# Fitting a minibinder to a helix and a strand of a sensor histidine kinase

This site on a sensor histidine kinase from Cronobacter malonaticus posed two chemical problems at once. An exposed strand edge offered backbone hydrogen bonds to a partner strand, while the neighbouring helix mixed greasy side chains with charged ones. A 90-residue minibinder had to suit both surfaces.

Target sequence: MIDIKRFMRKVVSDYSPMIIAAGYDIELIVCNEPVFIYGDDASLSRAVINILQNAVHHGGGKGLITVEVTHSGCITVQDCGPGIPVDEREKIFEPFHRLHLNSQGTGLGLHLVKHIIELHQGEIRAKEGENGGSLFEIRIPLLKAFQINQCNEQKR

Starting binder: MDEDYILVRGALVFLFLTEEERELKRKNPEKFMKRYKKFKDKIELKEDEEFRKIAEEILEESKDEDGKKHMKLSSKKYRKAVKKFKEKNQ

Here is the predicted structure of the unmutated complex.
């Protein structure tokens, strides 16, 4: 069982020095609701770090990287770079798609991410970001019934 | 409460990088990350009032209309904080 909000704070904290040193601002947005999933902390950390690395390397070298956790179990990473063409958004998750960055591990980064997310019964998509950059969206099934019931407010 | 402070701890390690360590990060990121892990762990084990004050200068917190918490680290504010820290420790 993973508390996604606490998990994402830790992962973003671990990688924030690289983000700041590259010249980006970094923003983390978290919802009020509890967000819990069933998963493996180590593999999920690797997946999120690979997405953050992708944002740093292809985000244009300046601007804001926004990471958000929503109440529906959606994790997004958004940059202000050139974005991903519509016809490439599915292809970037294929092995060896990143031929230009054929360093060890980097060319398999997004393929590995997709594999890890699917093992968590989730999905990952690439979309257009609000500022014209890339947006990577991860959806993982929540442990809804237990956590939502504990957090329903009966303040009356 | 201290959960938000966790967000900034990684960035605070950069206050202690030497020019050689910055060059190592550029040339060999894997080797740099091994060294960074060492520094990060030491910082996470200490509650340091000076680091908390620096974190408060660079961390911007707010809530939006939906009640979502926004936590932002500005590279500009970070550079200002680094400059102040270096001036104090000359």

None of these binders was made or assayed; every structure and binding effect was predicted.

In the starting model, binder residues K69, M71 and L73, in strand 2, paired with the backbone of target V30, L28 and I26. The binder's helices covered target P17, M18, I20 and A21, and binder E3, K40 and K68 formed salt bridges with target R9, D14 and E68, respectively. Each candidate was compared with the working design, the best so far. Edits always refer to the binder.

## K63R

If K63R was made, the binder was predicted to bind the target about equally well. The lysine, in strand 1, had no steady target contact, whereas arginine hydrogen-bonded to target N32. A polar bond at an exposed rim competes with water, which may explain why it added nothing evident. K63 was retained.

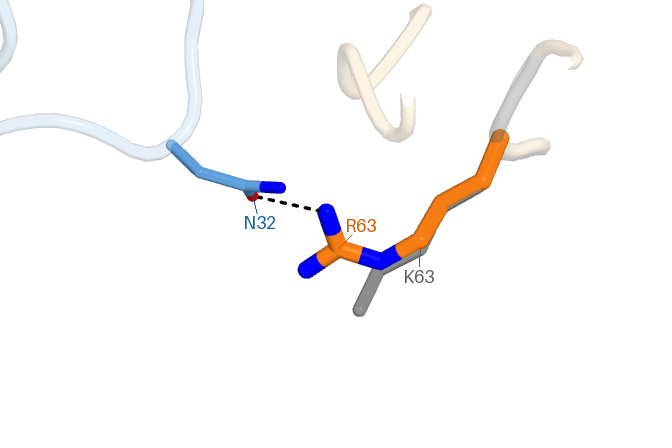
K63R near target N32, with the old side chain in gray, the new one in orange and target residues in blue. Dashes in these pictures mark polar contacts in a single prediction; some don't hold up in repeat predictions, and the text doesn't count them.

## K25L/Y78V

By the model's reckoning, the K25L/Y78V variant was a stronger binder than the working design. In helix 2, lysine had rested on target M18, and leucine reached both M18 and A21, a sensible match for a nonpolar patch. In helix 5, the smaller valine kept the tyrosine's contact with target I20.

Elsewhere, binder E3 gained packing against target R9, binder F14 reached target I20, and binder A11 gained a backbone hydrogen bond to target S16, while binder K72 left target D25. The helices may have settled more snugly, though this candidate alone could not apportion credit. Both edits were carried forward.

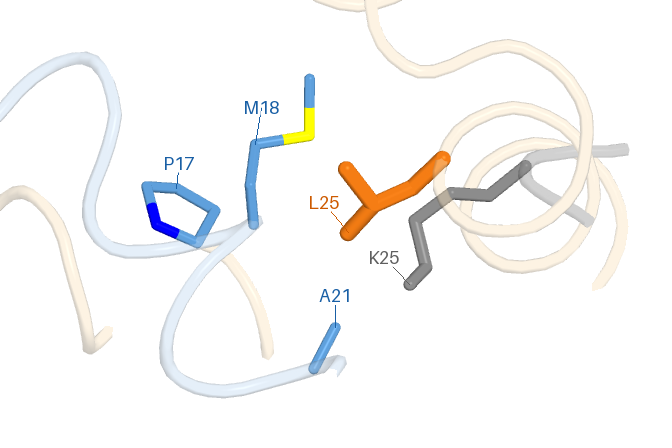
K25L beside target P17, M18 and A21.

## L25K

Our model suggested that L25K had little effect on recognition of the target. The restored lysine still touched target M18 but gave up A21, and a hydrogen bond from binder E30 to target Q53 disappeared. Lysine's hydrocarbon stem could apparently stand in for leucine. Since only Y78V remained from the earlier pair, the valine probably supplied much of that gain. The working design kept L25.

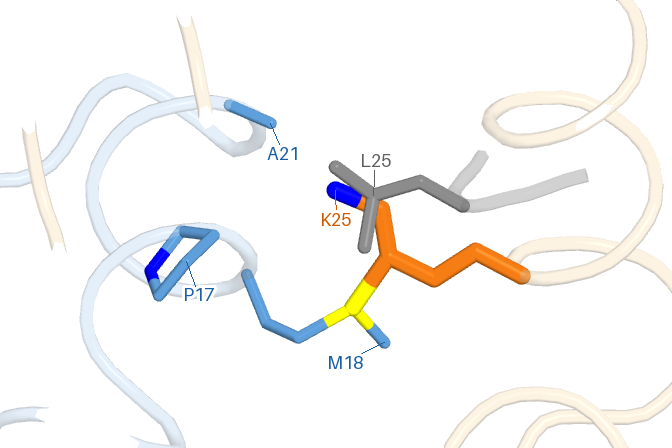
L25K beside target P17, M18 and A21.

## L73E

All told, the L73E variant was predicted to bind the target far more weakly. Leucine in strand 2 had both paired with the backbone of target I26 and packed against that residue. With glutamate, no reliable binding arrangement emerged. A carboxylate against a greasy surface must shed water without compensation, a plausible cause. The edit was dropped.

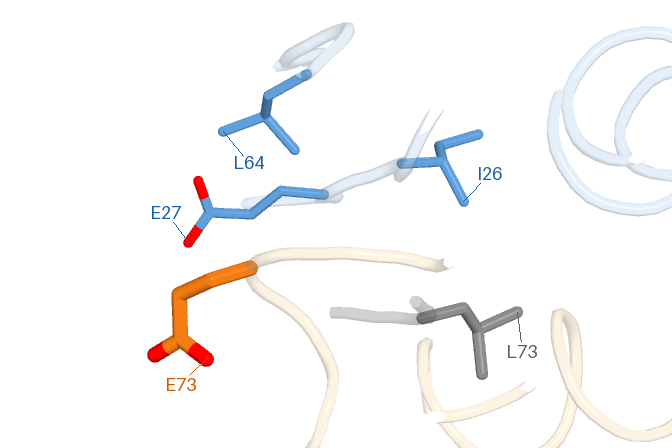
L73E, laid onto the earlier design's pose, near target I26, E27 and L64.

## P29G

When P29G was introduced into the working design, predicted binding held roughly steady. Proline in helix 3 had leaned on target M18, which glycine only grazed, and the bond from binder E30 to target Q53 was again lost. Other binder side chains around the methionine probably made the proline's contribution dispensable. P29 stayed.

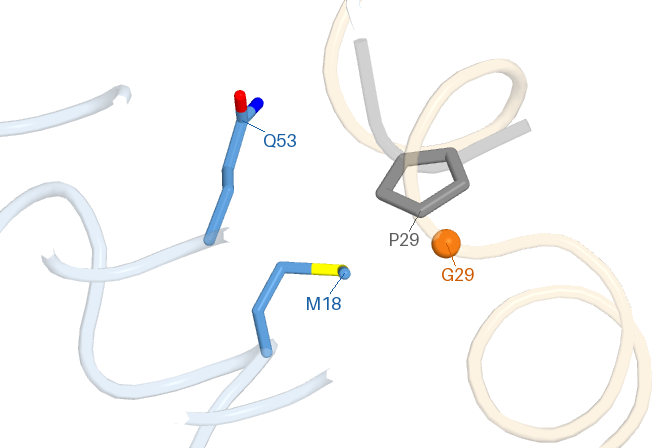
P29G with target M18 and Q53.

## K72E/S75L

Under the K72E/S75L variant, interaction with the target was predicted to be strongly disfavoured. K72, in strand 2, had lain against target E27. S75, in helix 5, had touched target I20 and G23 and hydrogen-bonded to target D25 and the G23 backbone.

The variant could not be placed with confidence. Glutamate may have been repelled by the acidic target strand, while leucine would lose the serine's hydroxyl and add bulk. Either could have been responsible, and neither was kept.

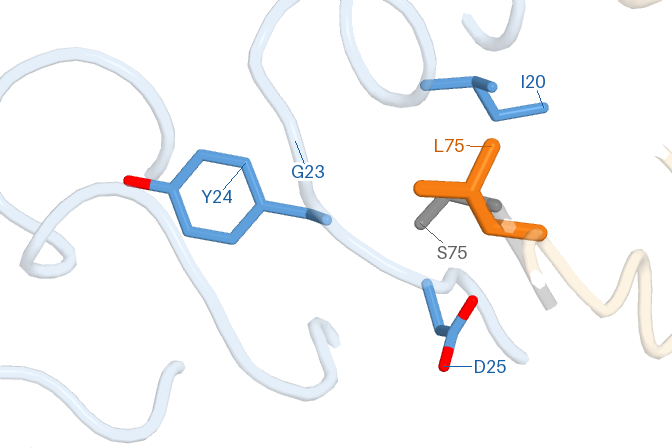
S75L among target I20, G23, Y24 and D25.

## K69A

If K69A was made, the binder was expected to bind the target much worse. This strand 2 lysine had paired with the backbone of target V30 while sitting close to the like charge of target R9. Removing that repulsion might have looked helpful, yet the model found no convincing complex. The contacts did not explain this, though alanine's weak preference for strands may have contributed. K69 was retained.

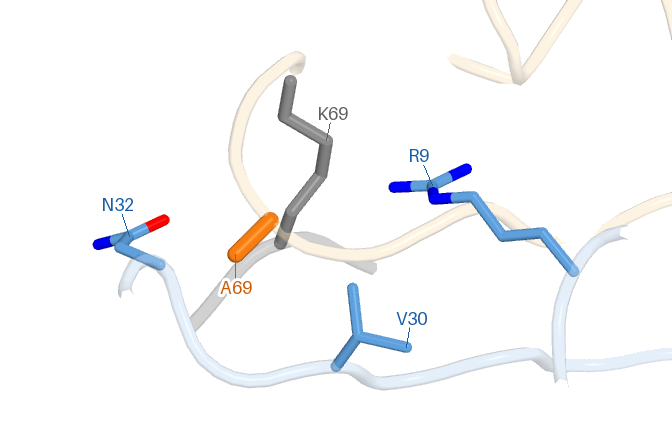
K69A near target R9, V30 and N32.

## K69L/K72I

By the model's reckoning, the K69L/K72I variant was a far weaker binder than the working design. Nonpolar side chains replaced two strand 2 lysines, one paired with target V30 and the other lying against target E27, and the binder's position became uncertain. The two effects could not be separated. Still, both replacements tried at position 69 removed a long, charged side chain that may have mattered to the binder's own structure. Both lysines stayed.

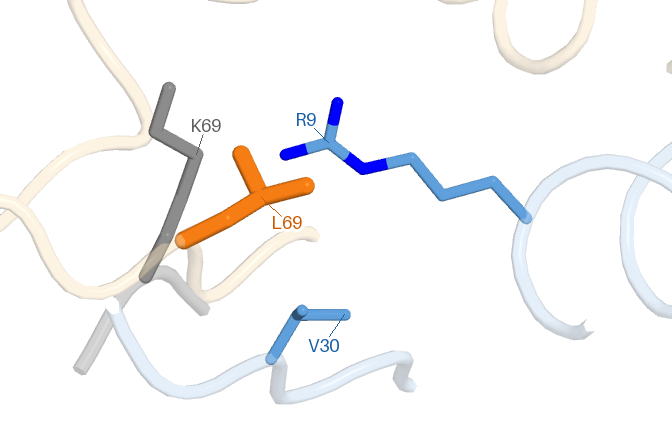
K69L near target R9 and V30.

## H70N

Our model suggested that H70N severely hindered recognition of the target. Histidine, in strand 2, had hydrogen-bonded to target E27 and packed against target I29. Asparagine gave no dependable complex. Although it can donate hydrogen bonds, it is shorter, lacks the ring and favours strands less, so it probably could not do both jobs. H70 was kept.

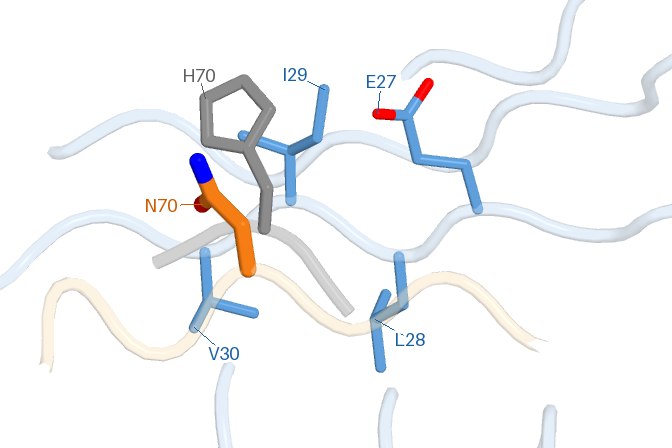
H70N opposite target E27, L28, I29 and V30.

## K68R

All told, the K68R variant was predicted to bind the target much as before. Arginine in strand 2 preserved the lysine's salt bridge with target E68 and its packing on target I29, and also touched target C31. Binder E30 lost its bond to target Q53. Either long, positive side chain seemed adequate, and the working design kept K68.

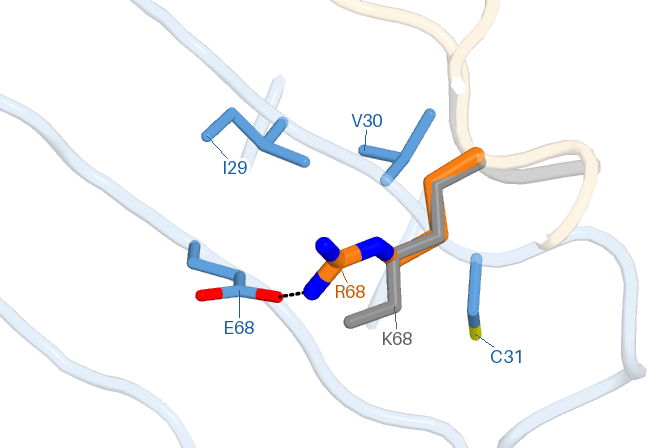
K68R with target I29, V30, C31 and E68.

## E30N

When E30N was introduced into the working design, computed binding barely moved. Glutamate in helix 3 had hydrogen-bonded to target Q53 and packed against it, while the shorter, neutral asparagine kept only the hydrogen bond. That bond had already vanished in other candidates without evident cost, so the contact appeared peripheral. E30 stayed.

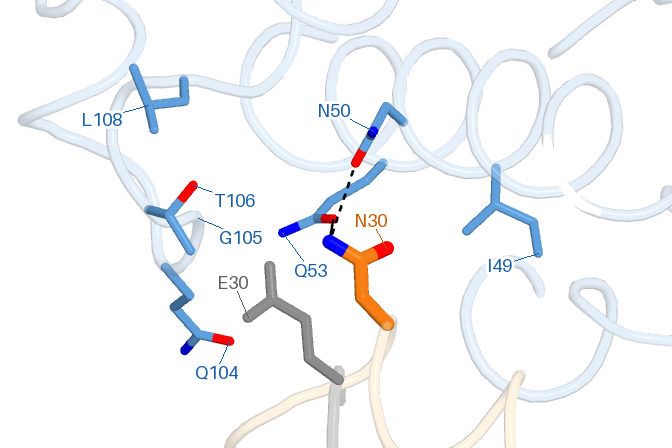
E30N near target Q53 and Q104, among other surrounding residues.

## R26E

Under the R26E variant, interaction with the target was predicted to be favoured. Neither side chain at this helix 2 position made steady contact with the target. Farther away, binder L7 gained a backbone hydrogen bond to target S13, binder M71 packed against target R9, and binder K72 returned to target D25.

The effect was presumably indirect. Reversing one charge in a lysine-rich binder might have eased internal repulsion, but the contacts did not establish a cause. R26E joined the working design.

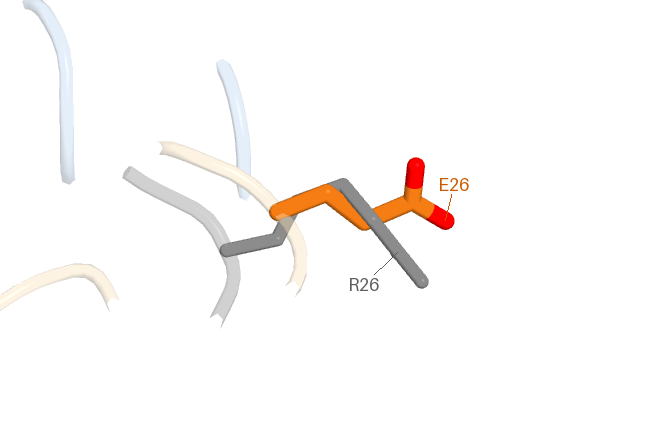
R26E, with no target residue close enough to be drawn.

## E3Y/L73K

If E3Y/L73K was made, the binder was predicted to bind the target far worse. E3, in helix 1, had packed against target R9 and formed a salt bridge with it, and L73 had rested on target I26. No trustworthy arrangement was found for the variant. Tyrosine would forfeit the salt bridge, and lysine would put a charge where glutamate had already been poorly tolerated. The blame could not be divided, and both edits were dropped.

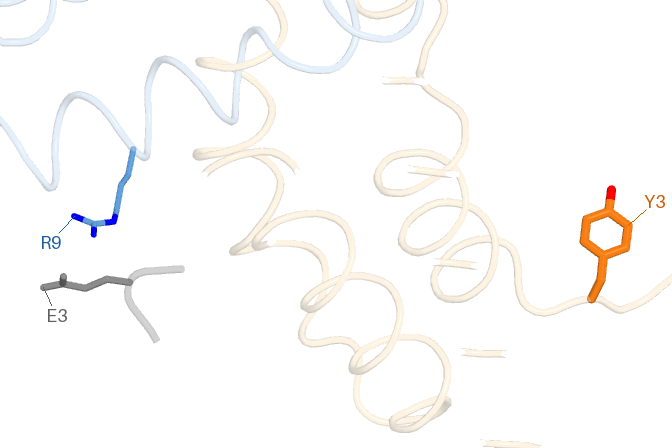
E3Y, laid onto the earlier design's pose, beside target R9.

## L73I

By the model's reckoning, the L73I variant was a stronger binder than the working design. Isoleucine kept the backbone pairing with target I26 but no longer packed against it. Binder K72 also left target E27, and binder R79 lost a hydrogen bond to the backbone of target I20.

These losses did not explain the gain. Isoleucine branches next to the backbone and favours strands, so it may have steadied strand 2 while staying nonpolar, unlike the glutamate and lysine tried here. L73I was carried forward.

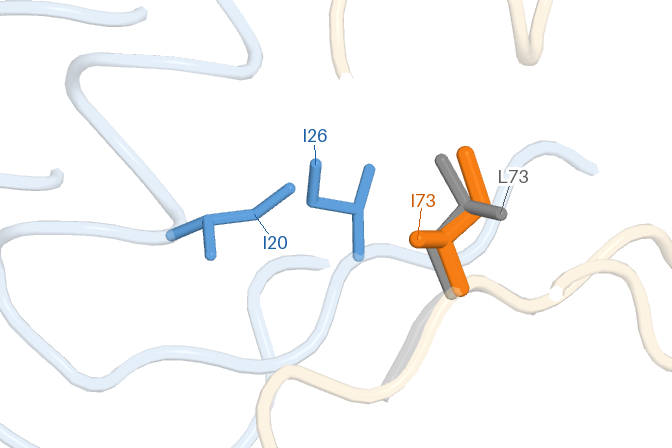
L73I near target I20 and I26.

## A11M

Our model suggested that A11M greatly hindered recognition of the target. Alanine in helix 1 had made a backbone hydrogen bond to target S16, and with methionine the binder had no well-defined placement. Such a bond requires a close approach, which the longer side chain probably obstructed. A11 was retained.

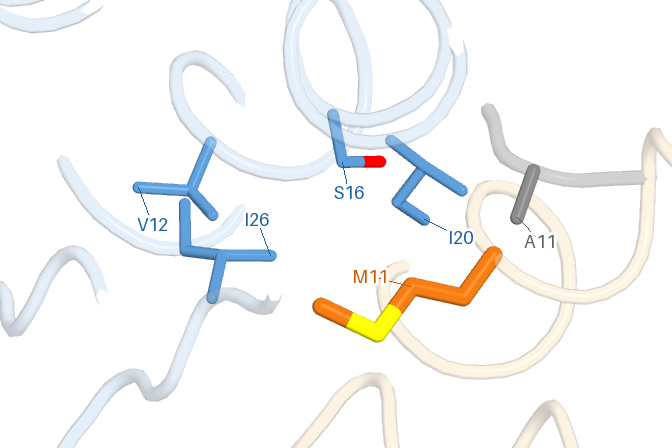
A11M among target V12, S16, I20 and I26.

## The resulting design

The best design combined K25L, R26E, L73I and Y78V. It was predicted to bind far better than the starting binder, with a confidently modelled interface.

Final binder: MDEDYILVRGALVFLFLTEEERELLEKNPEKFMKRYKKFKDKIELKEDEEFRKIAEEILEESKDEDGKKHMKISSKKVRKAVKKFKEKNQ

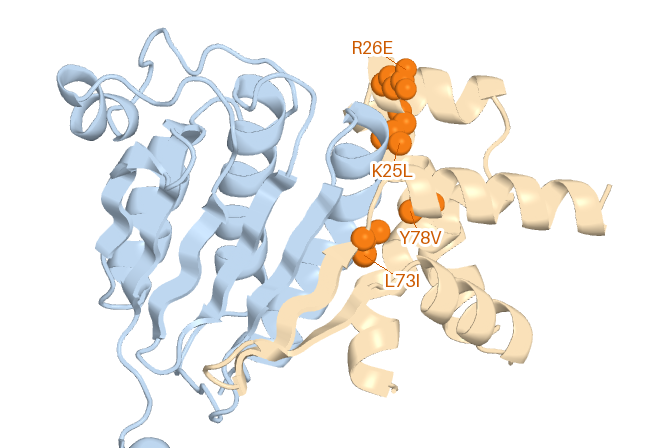
The final complex, with the target in pale blue, the binder in pale orange and side chains that differ from the start as orange spheres.

## What this target wanted

The predictions favoured an intact binder strand, with positions 69, 71 and 73 pairing along target V30, L28 and I26. They preferred nonpolar isoleucine at 73, lysine at 69, and histidine at 70 to span target E27 and I29. Either lysine or arginine at 68 could meet target E68.

Against the target helix, the models favoured a small residue at binder position 11 and nonpolar cover for target P17, M18, I20 and A21, provided by binder F14, L25, M33 and V78. Valine probably suited 78 better than tyrosine, and glutamate was preferred at 26 despite lying away from the target. Binder positions 25, 29, 30 and 63 tolerated the alternatives tried.

The predictions argued against charge at binder position 73, bulk at 11, and shorter replacements at 69 or 70. Binder E3, K72 and S75, which faced charged target residues, also looked safest left alone, although they were only ever changed alongside another edit.